Side-chain replacements in a minibinder against an SLH domain-containing protein

The target, from an SLH domain-containing protein of a Clostridiaceae bacterium: MLVTILYRLKDEPAVTAANPFTDVSSGSYCEKASAWAAANGIVGGYGDGRFGPNDALTREQLAAILYRYAQYKGYDLSASADLSSYSDQAGISAFARTAMAWANAEGLITGTSGSLLSPKGTATRAQTAMILMRFCQKV

The starting design, a 77-residue minibinder: SPERRRLEAEFRRRFNAIAREFPKSLQEFVKSFETLLVKIAAGSEEGVDRILDALRKAAGKLKSEEELAEVIFDLLV

Predicted structure:
Amino acid sequence: MLVTILYRLKDEPAVTAANPFTDVSSGSYCEKASAWAAANGIVGGYGDGRFGPNDALTREQLAAILYRYAQYKGYDLSASADLSSYSDQAGISAFARTAMAWANAEGLITGTSGSLLSPKGTATRAQTAMILMRFCQKV
Amino acid sequence: SPERRRLEAEFRRRFNAIAREFPKSLQEFVKSFETLLVKIAAGSEEGVDRILDALRKAAGKLKSEEELAEVIFDLLV
Repeated sequence: MLVTILYRLKDEPAVTAANPFTDVSSGSYCEKASAWAAANGIVGGYGDGRFGPNDALTREQLAAILYRYAQYKGYDLSASADLSSYSDQAGISAFARTAMAWANAEGLITGTSGSLLSPKGTATRAQTAMILMRFCQKV
Repeated sequence: SPERRRLEAEFRRRFNAIAREFPKSLQEFVKSFETLLVKIAAGSEEGVDRILDALRKAAGKLKSEEELAEVIFDLLV
């Protein structure tokens, strides 16, 4: 879902690269978008050759994908927040640490209740829409 | 492209009119999505019409920012 939205935001660029993912069918709604995202370093999948087209994203996965998209676009990524005030910040996966600090500093991903970031929590449809709204306003 | 720029201008004009049909408490919130929705919609006349028609229908039904954001998400995919 998210990668399909980003592909549409980039005006659906032509895709010449083969889709590298074993679980993305020819003709599926995400075929072009996932191939584009992989070719440009925006996603890497799960590391076992799967993309997970129907999987829910965690909040840290969302942050990582947006960070890599911003990097692909050449946006300024210098912002970073000190996350030590969030009691669950140690639970952020290594792959997402920089992206979460950036996303928090930019106001894209803010805390949930109780001084939590909830990095492993599922990004809801509403949260995703609002994060994308904030992202588009800054860039 | 001149065609994309025309569609973007048309979307913004109609979107701002539809935003006024939302309850006053939601109008600024719905307006905050303008940039995102323009980019998604302006690929075609059909995209513009689809998104604006869905927003107009939602204006009479929605009670909260969360409900609106969920409707917006469904329009992005």

The site is mostly helical and joins the two ends of the target chain. Target M1, I5 and L9, together with A129, M130, L132, M133 and C136, offer a hydrophobic surface, accompanied by the charges of R8, D11 and R125. The binder meets it mainly with its second and fourth helices. All the complexes are computed models, and the binding outcomes drawn from them are predictions, not measurements.

The first trial combines F33S and L76P. Binder F33 lies against target A129, M130 and M133, while binder L76 touches target I5 and makes a backbone hydrogen bond to R8. With these replacements, predicted affinity falls steeply, and the model cannot place the binder reliably. Serine gives up a large hydrophobic surface and proline may distort the end of helix 4, so either could be responsible.

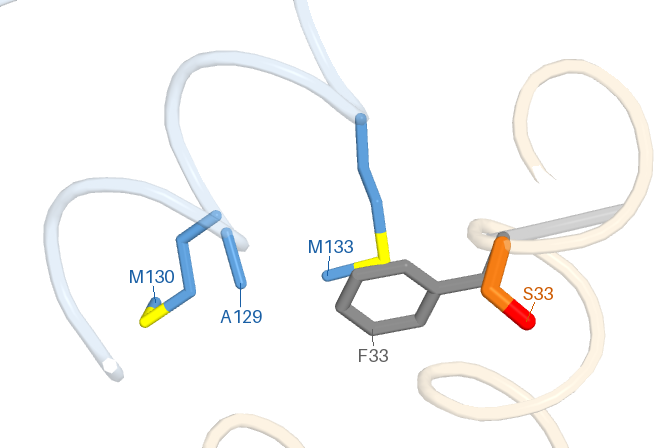
F33S beside target A129, M130 and M133, with the old side chain gray, the new one orange and target residues blue. Here and below, any dashes link polar atoms that lie close in one sampled model; the text counts only contacts that most of the models share.

Next comes V77I. The binder's terminal valine rests on target M1 and I5, with a backbone hydrogen bond to R8. Probably, this replacement leaves the binder holding on about as tightly. Isoleucine makes the same contacts, so its extra carbon seems to add little, and the starting design stays.

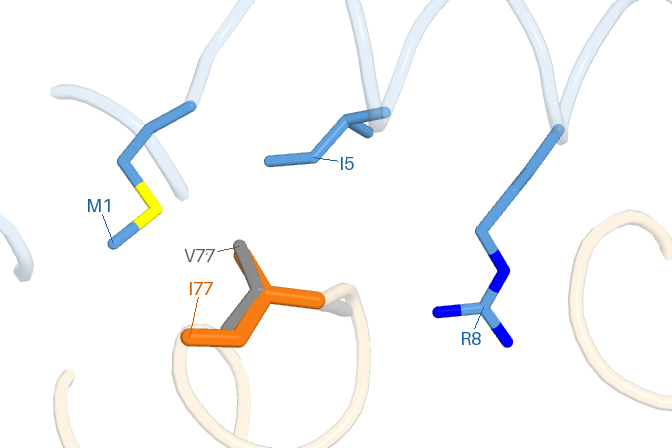
V77I with target M1, I5 and R8.

The third trial pairs F73Y with V77S. Binder F73, in helix 4, sits against target M1, R125 and T128, and V77 covers M1 and I5. Against the starting design, the pair likely wins on binding, and both are carried forward. Y73 keeps the ring's contacts, while S77 lets go of I5 but retains M1 and the backbone bond to R8. Hydroxyl groups may suit this partly polar surroundings, though the contacts show no clear cause and neither replacement is tested alone.

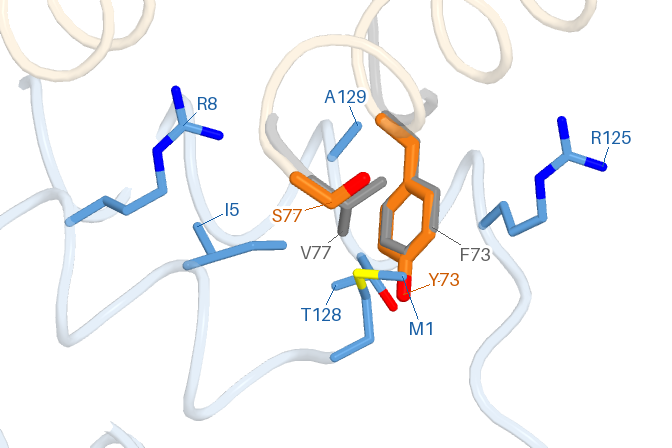
F73Y and V77S with target M1, I5, R8, R125, T128 and A129.

S32G and D74N are tried together. Binder S32 touches target M133 and makes a backbone hydrogen bond to Q137, and binder D74 forms a salt bridge with target R125. The thing to know about this pair is that it weakens the predicted interaction. G32 keeps only the backbone bond, and neutral N74 hardly reaches R125. Binder L36 also loses target M133, and binder E70 loses A126. Lost charge pairing and looser packing are both plausible causes.

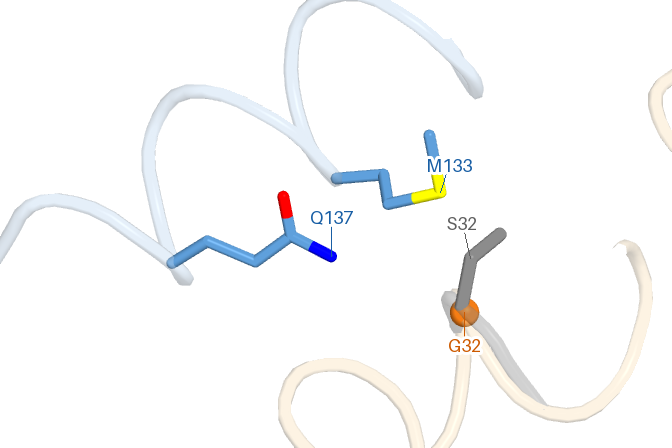
S32G with target M133 and Q137.

R4Q changes the arginine in binder helix 1 that forms a salt bridge with target D11. In terms of predicted binding, it is a step backward from the best design so far. Glutamine finds no lasting partner on the target, which suggests that the positive charge matters here.

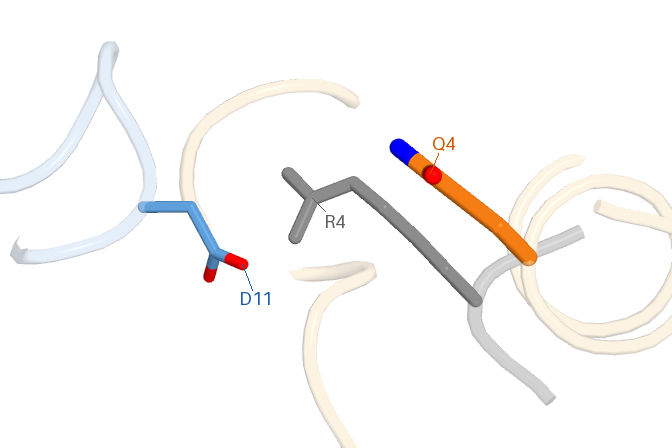
R4Q with target D11.

A54G lies in binder helix 3, where the alanine has no regular contact with the target. The computed result for this variant is a gain in binding, and it is kept. Glycine makes no contact either, but binder Y73 now reaches target I5. A small adjustment between the binder's helices could account for this, although glycine usually destabilizes a helix and the local contacts offer no explanation.

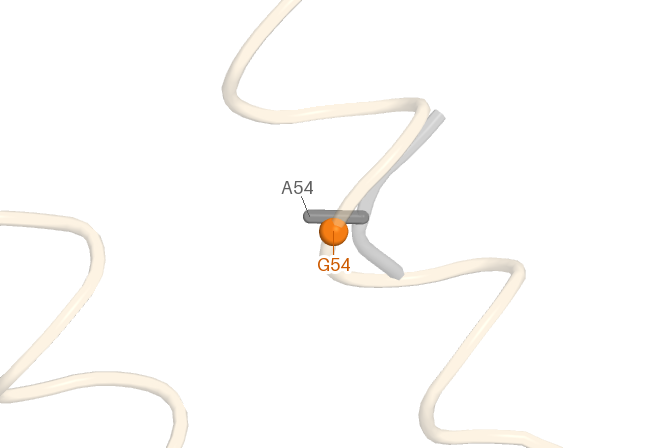
A54G, with no target residue near enough to be drawn.

F33M returns to the binder ring that covers target A129, M130 and M133. With this replacement, modeled affinity holds steady, and F33 stays. Methionine reaches the same residues, so a long, flexible hydrophobic chain can apparently stand in for the ring. Binder E70 gains a salt bridge with target R125, and binder Y73 and S77 hydrogen-bond to the M1 backbone as S77 stops packing against that residue, all without net benefit.

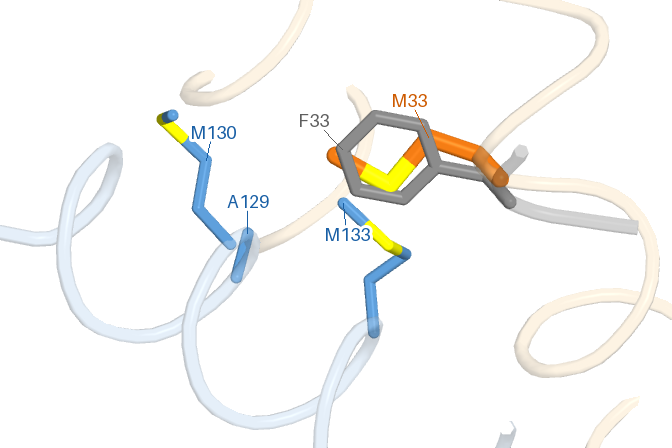
F33M with target A129, M130 and M133.

F33I puts isoleucine over that same patch. Probably, it leaves the binder gripping the target far less tightly. I33 touches only M133, and binder T35 comes away from target C136. Since methionine is tolerated, hydrophobicity alone seems insufficient: a shorter side chain, branched next to the backbone, apparently cannot span the patch.

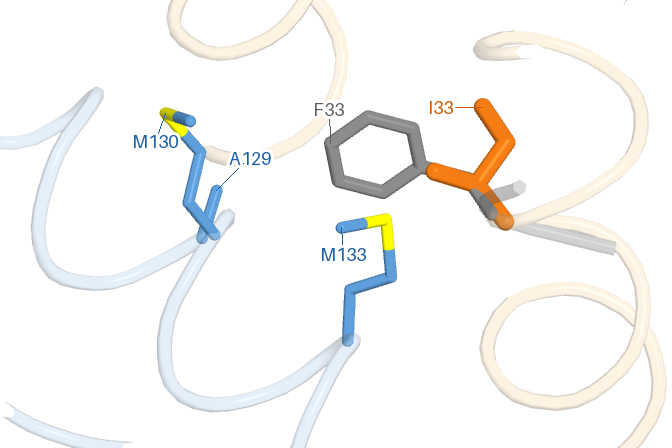
F33I with target A129, M130 and M133.

The next trial joins R4K and S77P. Binder R4 pairs with target D11, and binder S77 touches M1 and makes the backbone bond to R8. Against the best design so far, the combination likely loses on binding. K4 preserves the salt bridge. P77 lies against target T4, I5 and R8 but gives up M1 and the hydrogen bond. Other contacts shuffle, with binder I40 trading target L9 for I5 and Y73 losing I5. The proline is the more obvious suspect, but the two effects are not separated.

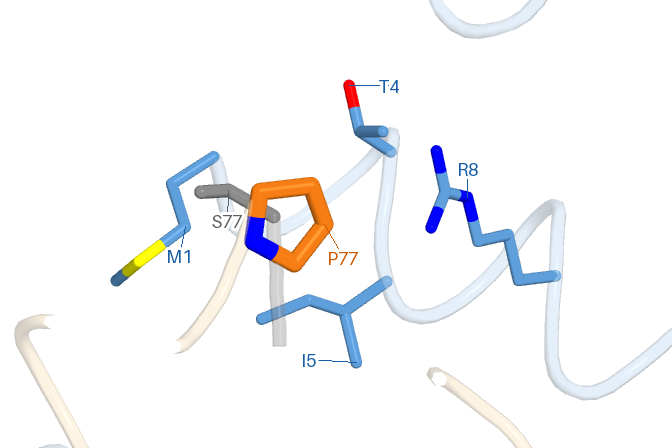
S77P with target M1, T4, I5 and R8.

I40M alters a residue in binder helix 2 that leans on target R8 and L9. This replacement weakens the modeled interaction. M40 keeps those neighbors and extends to target I5, while binder Y73 loses its contact there. The longer chain may simply intrude on space that the tyrosine uses better.

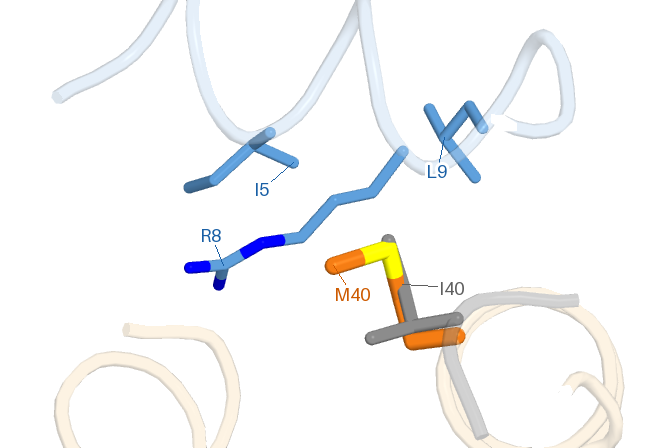
I40M with target I5, R8 and L9.

L36M sits one turn earlier, where the binder's leucine nestles among target L9, L132, M133 and C136. In terms of expected binding, it improves on the best design so far and is carried forward. M36 releases L9 and keeps the others. Binder E70 now forms a salt bridge with target R125, Y73 hydrogen-bonds to the M1 backbone, and S77 moves from M1 to I5. The unbranched chain may let the binder settle more comfortably. The new polar bonds are unlikely to be the whole reason, since they also appear with F33M.

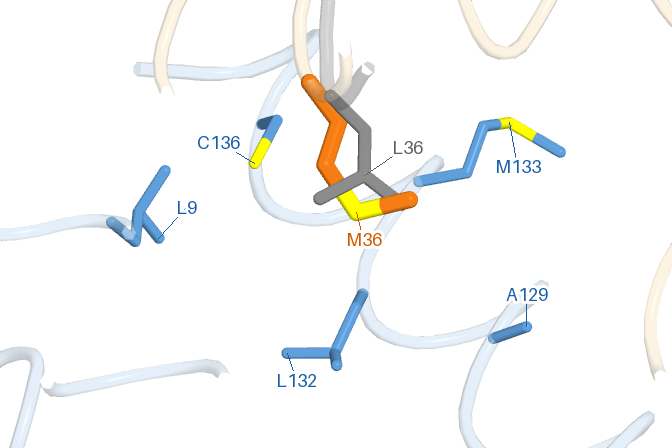
L36M with target L9, A129, L132, M133 and C136.

L62A shortens a binder loop residue that makes no consistent contact with the target. For this variant, the predicted result is parity in binding, and L62 is retained. Alanine stays clear of the target too, so the interface seems indifferent to the change.

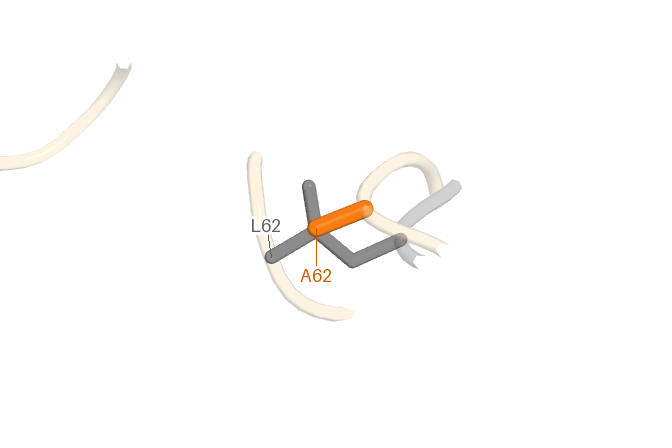
L62A, with no target residue close enough to appear.

S32G is now combined with K39R. Binder S32 has its contacts with target M133 and Q137, and binder K39 lies along target L9. With both replacements, computed affinity stays about level, and neither is adopted. R39 keeps L9 and reaches target V139, hydrogen-bonding to its backbone, while binder positions 32 and 36 both lose M133. The changes might cancel, or each might matter little.

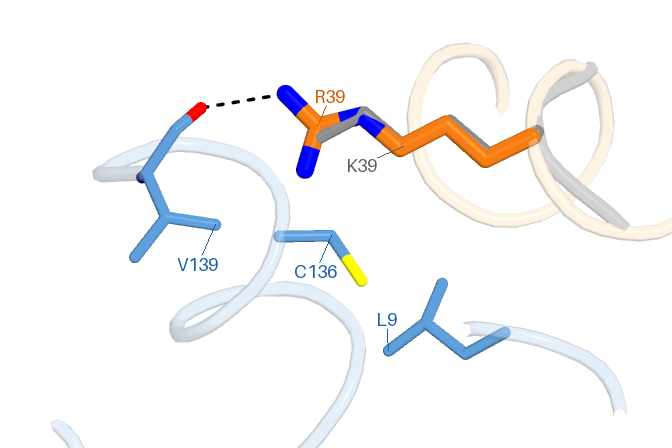
K39R with target L9, C136 and V139.

K39R is then tried alone, replacing the lysine on target L9. Probably, the binder holds the target about as tightly, so K39 stays. Arginine adds contact with V139 and hydrogen bonds to the backbone of target C136 and V139, which may be worth little when water competes for them. By comparison with the previous trial, S32G looks nearly neutral. That points toward D74N as the cause of the earlier loss, although the background has since changed.

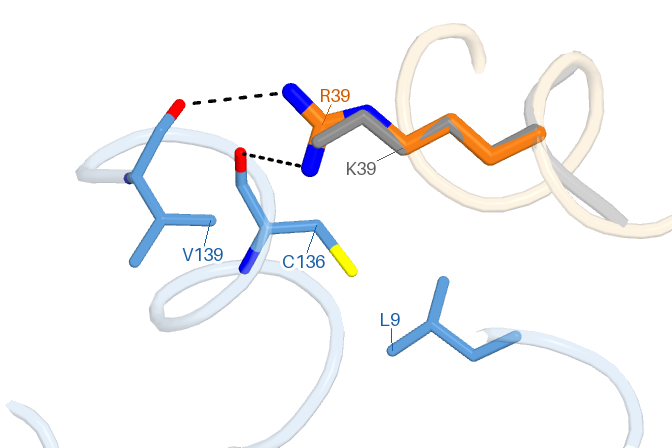
K39R on its own, with target L9, C136 and V139.

K39Y offers target L9 an aromatic ring in place of the binder's lysine. Against the best design so far, it likely loses on binding by a wide margin. Y39 touches L9 and C136, and binder I40 reaches target I5, but Y73 loses its bond to the M1 backbone and S77 leaves I5. Lysine and arginine are both flexible and positive, so a rigid, neutral ring may fit poorly and shift the binder.

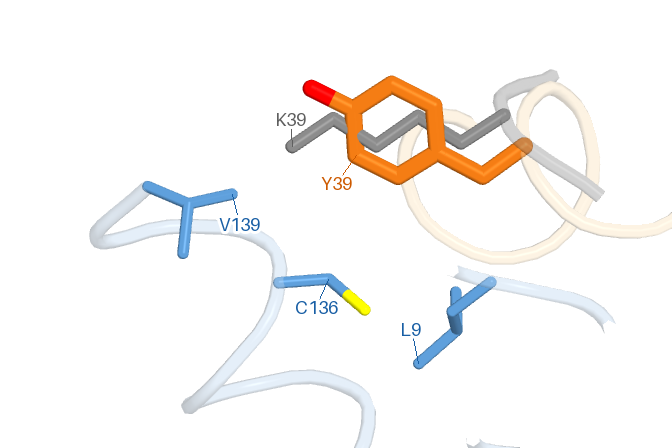
K39Y with target L9, C136 and V139.

E70D and Y73R both fall in binder helix 4. E70 touches target A126 and forms a salt bridge with R125, while Y73 covers M1, I5, R125 and T128 and bonds to the M1 backbone. Together they greatly weaken the predicted interaction. The shorter D70 has only a hydrogen bond to the A126 backbone. R73 keeps the tyrosine's neighbors but loses its hydrogen bond and brings a positive charge up to R125, and binder S77 slips off I5. Losing attraction to R125 while adding repulsion is a likely reason, though the blame cannot be divided.

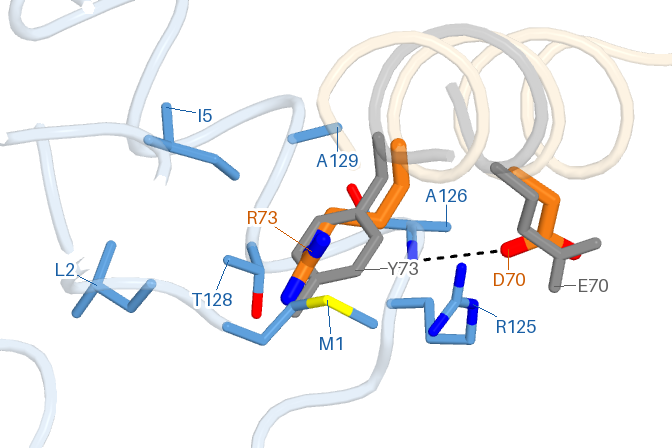
Y73R and E70D with target M1, I5, R125, A126 and T128.

R50Y and L75F are made together. Binder R50, in helix 3, sits near the like charge of target R8, and binder L75 only grazes that arginine. In terms of predicted binding, the pair is a long step backward. Y50 has no persistent target contact, and F75 still just brushes R8. Binder Y73 loses target I5 and its bond to M1, and S77 also loses I5. The bulky rings may disturb the seating of helix 4, outweighing any relief from repulsion.

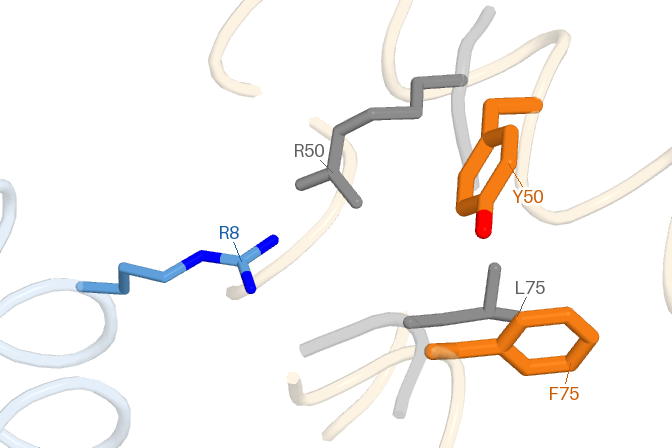
L75F and R50Y with target R8.

The best design overall carries L36M, A54G, F73Y and V77S. It is predicted to bind far better than the starting design, and its interface is modeled with confidence.

Its sequence: SPERRRLEAEFRRRFNAIAREFPKSLQEFVKSFETMLVKIAAGSEEGVDRILDGLRKAAGKLKSEEELAEVIYDLLS

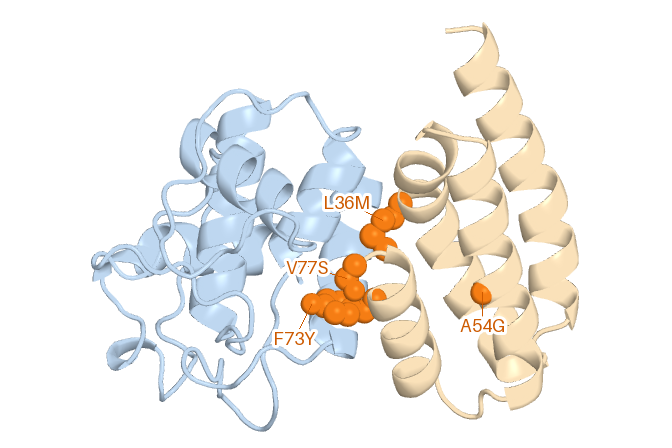
The whole final complex, with the target pale blue, the binder pale orange and side chains that differ from the start as orange spheres.

What the predictions favor against this target is a well-fitted hydrophobic face on binder helix 2. Position 33 needs the reach of phenylalanine or methionine to cover target A129, M130 and M133. Position 36 prefers methionine to leucine against L132, M133 and C136, and position 40 prefers isoleucine to methionine beside R8 and L9. Position 39 accepts a flexible lysine or arginine.

Around that face, the models favor a positive residue at binder position 4 for target D11, and acidic E70 and D74 for target R125. Tyrosine at 73 and serine at 77, introduced together, suit the target's N-terminal end, and glycine at 54 appears to help indirectly.

The replacements to avoid are isoleucine at 33, tyrosine at 39 and neutral glutamine at 4. Evidence from paired replacements also argues for caution with serine at 33, proline at 76 or 77, a shortened or neutralized acid or an added positive charge near target R125, and aromatic rings at 50 and 75. Extra contacts often bring no predicted gain, especially when they come at the expense of those made by helix 4.